Fitting a minibinder to the THUMP domain of slr0064

A surface that mixes greasy side chains with polar and charged ones asks two things of a binder: cover the first, and repay the second for any water they lose. This site on the THUMP domain of slr0064, a putative RNA methyltransferase from Synechocystis sp., posed that problem for a 63-residue minibinder. All structures and binding effects here, however plausible, were computed rather than measured.

Target sequence: LLYRINLWSRLIYRVLMPMATVKAFNAQDLYRSIKKIDWDEYFSPEQTLQINCTGKNPQLNHSHFTALQVKNAIVDQQRDRYQRRSSVDLEQPDIVINAHIHQNHCQLSLDS

Starting binder, the first working design: QSEREILRMLQAFLDYLRNNDDPDVEEAREIARDFRKEYRSPRSRRLIRRIEREIDEIERRQQ

Once E38R was made in the binder's second helix, the predicted interaction was greatly strengthened. Glu38 had no steady partner, and Arg38 only grazed the target's His62. Nearby, binder Asp34 switched its hydrogen bond from target His64 to His62, and binder Glu27 stopped packing against target Leu68, so the benefit may have been indirect. The mutation was kept.

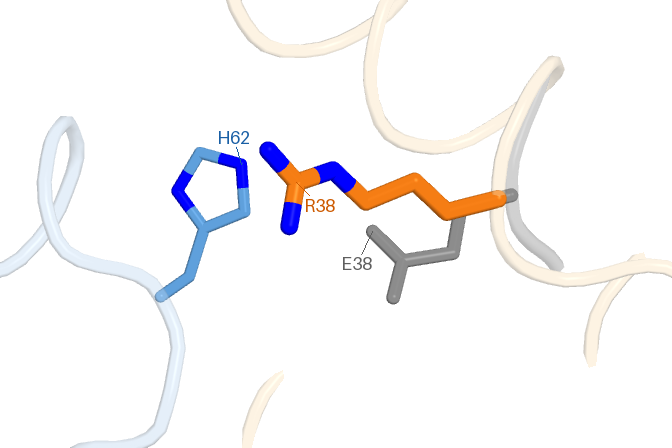
E38R beside target His62, with the old side chain in gray, the new one in orange and target residues in blue. The close-ups each come from a single predicted structure, whose polar contacts are dashed; the discussion ignores those that don't recur across predictions.

The binder with Y39N was expected to bind far less avidly than the working design. Tyr39, in a binder loop, had only brushed the target's Asn61 and His62, yet with asparagine the complex could not be modelled reliably. Such light contacts did not explain so large a loss.

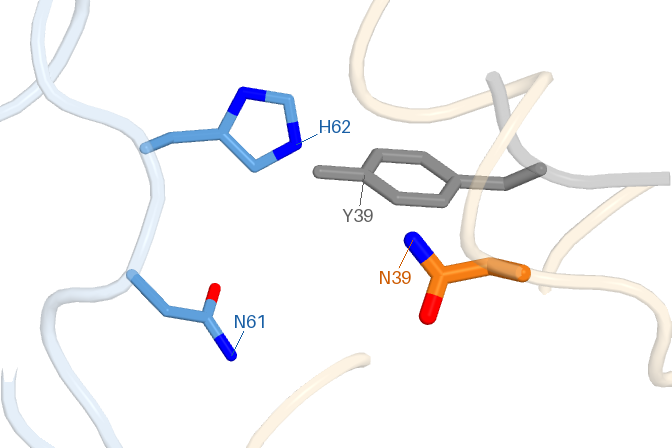
Y39N, with target Asn61 and His62.

The predicted effect of I31N, in the second helix, was strongly unfavorable. Binder Ile31 had rested against the target's His64, and the variant had no dependable bound arrangement. A small polar amide was probably a poor substitute for that branched hydrocarbon.

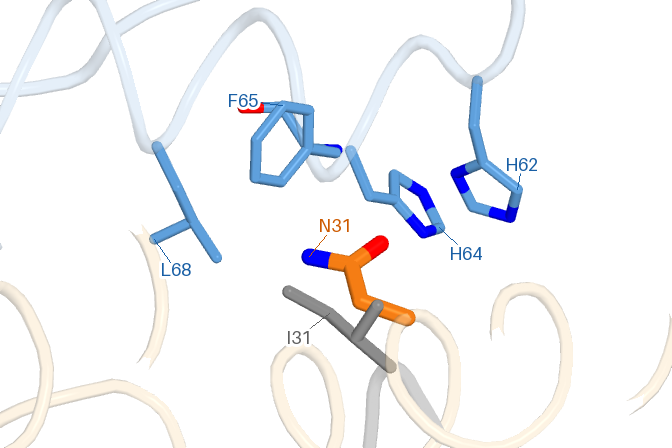
I31N among target His62, His64, Phe65 and Leu68.

With Q1E+R8N in place, the modelled interaction became much stronger. At the binder's N-terminus, Glu1 kept glutamine's packing against target Asn61 but traded the hydrogen bond to it for a salt bridge with target Lys56. In the first helix, Asn8 gave up arginine's faint touch on target Gln59. This design alone could not apportion the credit, and both mutations joined the working design.

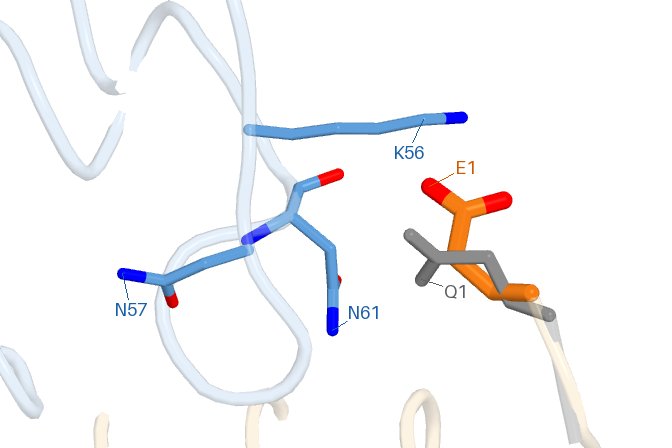
Q1E, with target Lys56, Asn57 and Asn61.

The binder with the reversal E1Q was predicted to hold the target less tightly. Gln1 still lay against target Asn61 but lacked the salt bridge to Lys56. Because binder Asn8 stayed, the comparison favored glutamate over glutamine in its own right, without establishing why.

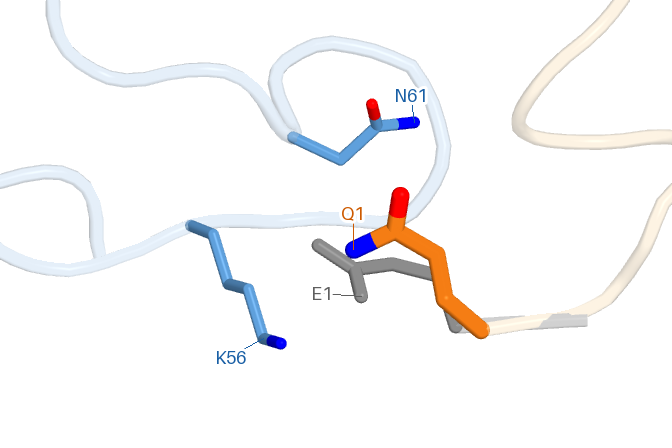
E1Q near target Lys56 and Asn61.

For I31M, the computed effect on binding was strongly unfavorable. Binder Ile31 packed against the target's His64 and Leu68, and methionine reached both plus Phe65. With asparagine also faring badly, the position seemed to need isoleucine's compact, branched shape as well as its greasiness.

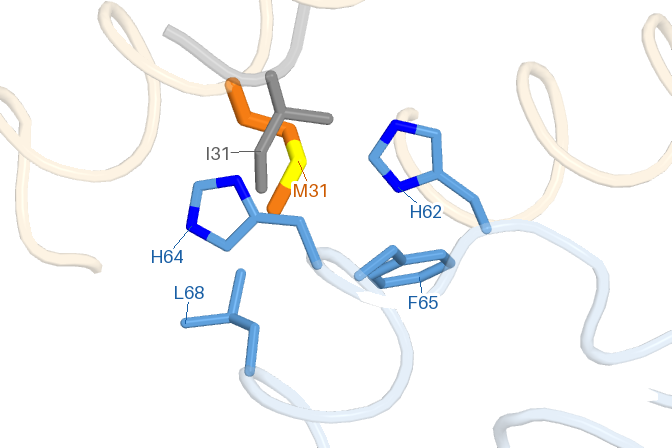
I31M facing target His62, His64, Phe65 and Leu68.

Once F35M was made in the second helix, the predicted interaction was badly undermined. Met35 retained phenylalanine's contact with target His62 and added Phe65, while binder Tyr16, Ile31 and Asp34 also gained packing. The extra contacts did not explain the result, but a flat, rigid ring may have suited the histidine better than a flexible chain.

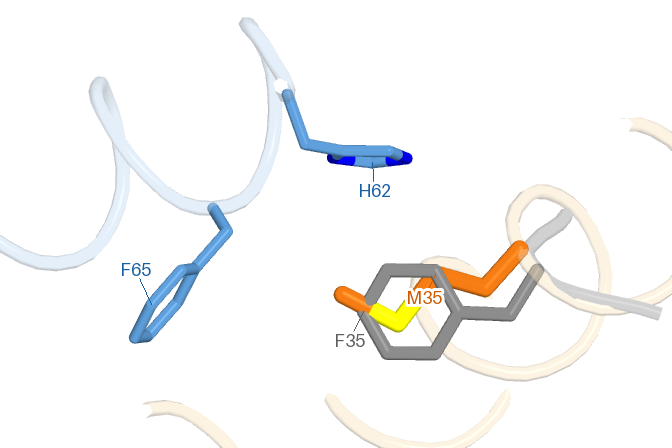
F35M, with target His62 and Phe65.

The binder carrying A12I was expected to bind much more weakly. Ala12, in the first helix, sat against the target's Phe65, and with isoleucine the binder could not be placed with confidence. There was probably room for a methyl group and little more.

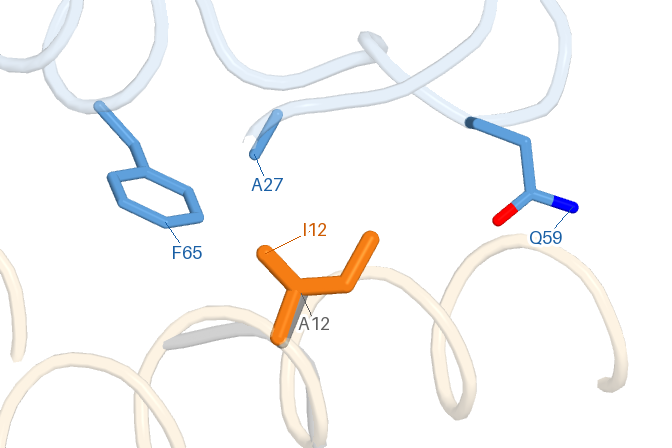
A12I laid onto the earlier design's pose, with target Ala27, Gln59 and Phe65.

The predicted effect of N20Y was favorable. Asn20, in the loop between the binder's first two helices, had no lasting contact. Tyr20 packed against the target's Asn72 and Asp76 and hydrogen-bonded to both and to Arg79, while binder Glu27 regained target Leu68. A ring tipped with a hydroxyl, which can donate and accept hydrogen bonds, plausibly suited this polar stretch of helix. Tyr20 was carried forward.

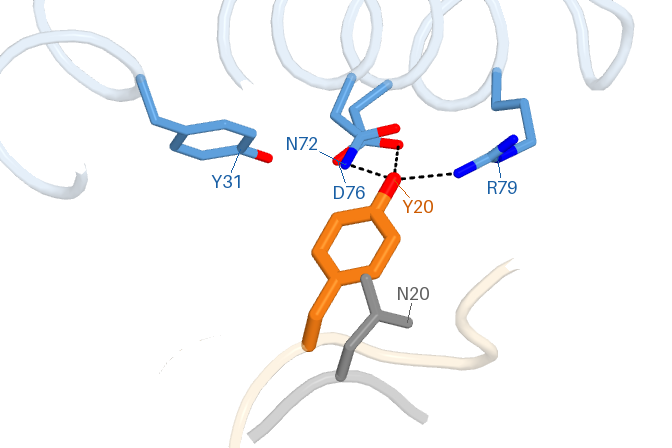
N20Y, with target Tyr31, Asn72, Asp76 and Arg79.

After Y39H, the modelled interaction was weakened. Binder Tyr39 by now packed against target His62, whereas histidine found no steady partner. Binder Ile31 picked up His62, but Met9 lost target Phe65 and Glu5 lost its backbone hydrogen bond to target Asn61. Both replacements for Tyr39 were smaller, suggesting that its large ring helped seat the binder.

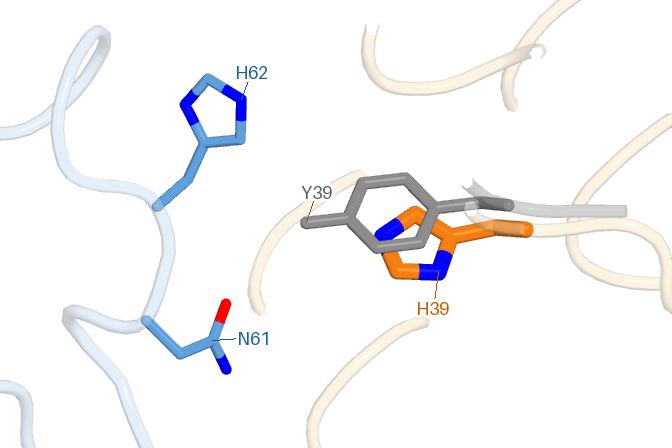
Y39H beside target Asn61 and His62.

The binder with E1L was predicted to bind about as avidly as the working design. Leu1 preserved the packing against target Asn61 without the salt bridge to Lys56, so that bridge appeared dispensable. Perhaps leucine's nonpolar surface compensated in a way that glutamine could not. Glu1 stayed.

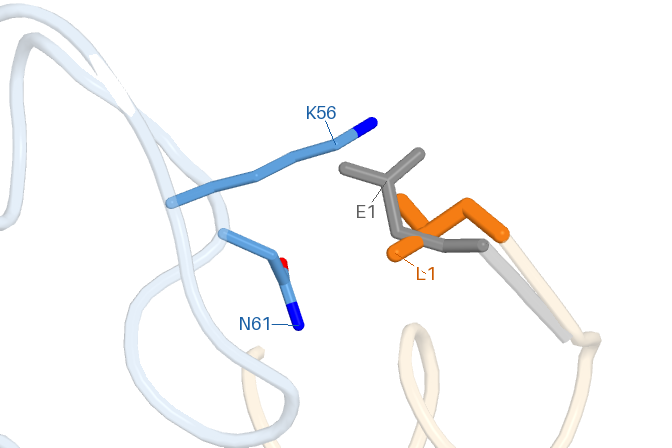
E1L, with target Lys56 and Asn61.

The computed effect of M9F, in the first helix, was strongly unfavorable. Met9 spanned the target's Asn61, His62 and Phe65, while Phe9 reached only the latter two. Binder Glu5 also lost target Pro58 and Asn61, and binder Glu27 lost Leu68, as though the rigid ring had shifted the whole fit.

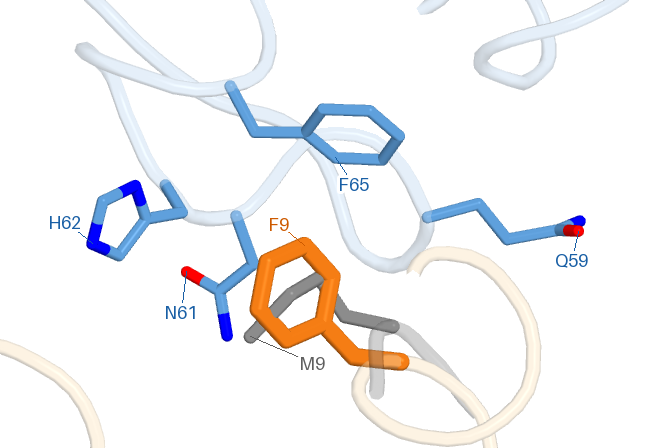
M9F among target Gln59, Asn61, His62 and Phe65.

Once F13L+Y20R was introduced, the predicted interaction was severely undermined. Leu13, in the first helix, still met target Phe65. Arg20 kept its contacts with target Asn72 and formed a salt bridge with Asp76, but brought its positive charge close to Arg79. Among other shifts, binder Asp24 replaced Glu27 as the partner of target Lys71. Charge repulsion, the loss of either aromatic ring, or a combination could have been responsible.

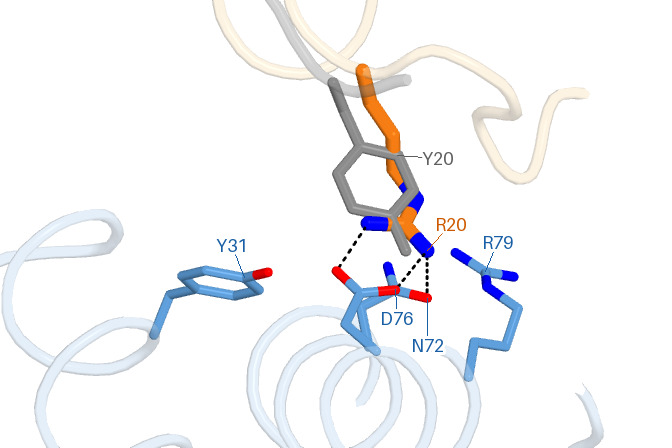
Y20R, with target Tyr31, Asn72, Asp76 and Arg79.

The binder with I6L was expected to bind less tightly. Both isomers only skimmed target Asn61 from the first helix, yet the Glu1 salt bridge, the Glu5 backbone hydrogen bond and the Tyr39 packing all disappeared from the binder's contacts. Ile6 may have helped position those residues.

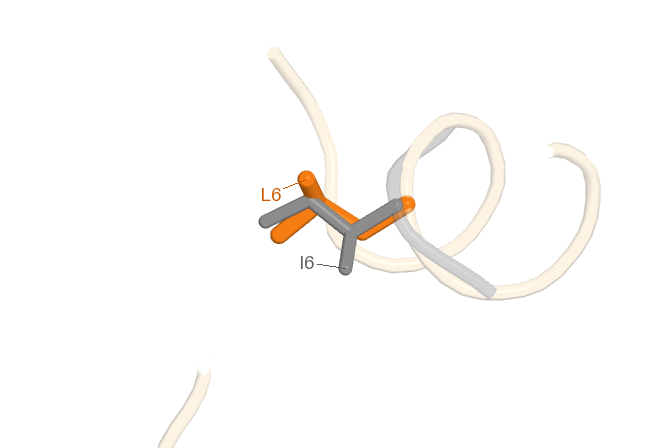
I6L, with no target residue close enough to be drawn.

For E5L, also in the first helix, the predicted effect was unfavorable. Leu5 kept both the packing against target Pro58 and the backbone hydrogen bond to Asn61, so the contacts left the preference for glutamate unexplained.

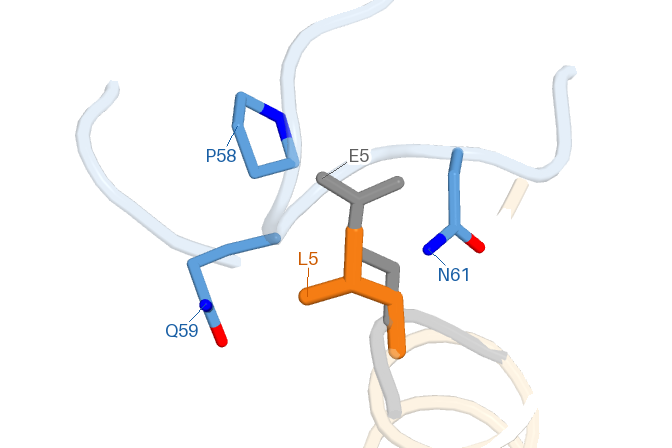
E5L beside target Pro58, Gln59 and Asn61.

With E27F made in the second helix, the modelled interaction weakened. Glu27 had lain against the target's Leu68 and paired its charge with Lys71. Phe27 gave up both for target Val88, apparently a poor exchange.

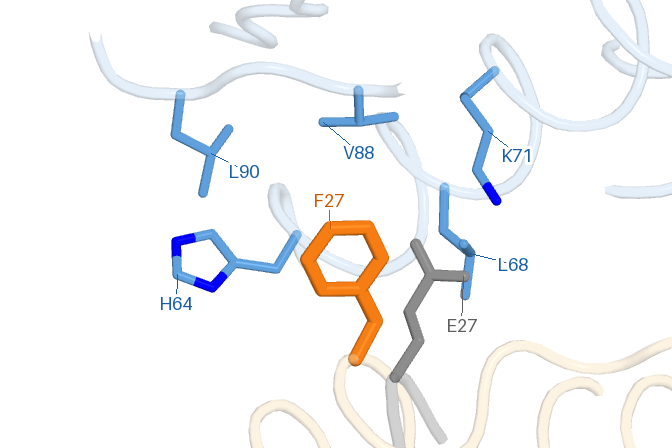
E27F, with target His64, Leu68, Lys71, Val88 and Leu90.

The best design in the series carried Q1E+R8N+N20Y+E38R. It had a confidently modelled interface and was predicted to bind far better than the starting binder.

Its sequence: ESEREILNMLQAFLDYLRNYDDPDVEEAREIARDFRKRYRSPRSRRLIRRIEREIDEIERRQQ

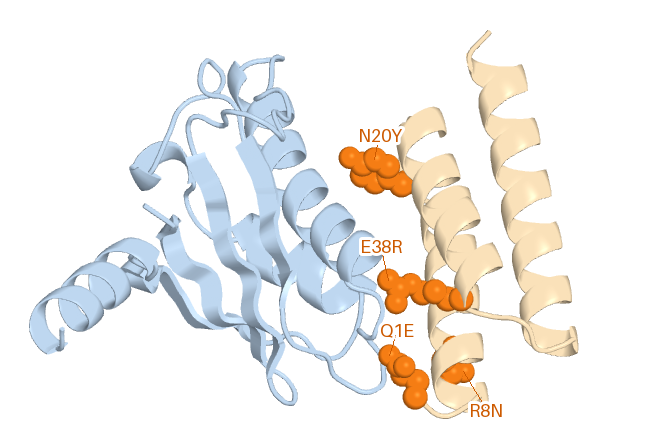
The whole final complex, with the target in pale blue, the binder in pale orange and side chains that differ from the start as orange spheres.

The predictions favored a closely fitted nonpolar center, with binder Met9, Phe13, Tyr16, Ile31, Phe35 and Tyr39 covering the target's His62, His64, Phe65 and Leu68. Shape appeared to matter throughout the binder: flexible methionine at 9, tiny alanine at 12, isoleucine at 31 and at the supporting position 6, and large aromatic rings at 35 and 39.

Around that center, they favored binder Tyr20 for the target's Asn72, Asp76 and Arg79, binder Glu27 for target Lys71, glutamate at 5, arginine over glutamate at 38, and glutamate or leucine at 1. The changes to avoid, on these predictions, were added bulk at 9 or 12, smaller side chains at 39, a lost charge at 5 or 27, and methionine at 31 or 35, even though it touched more of the target.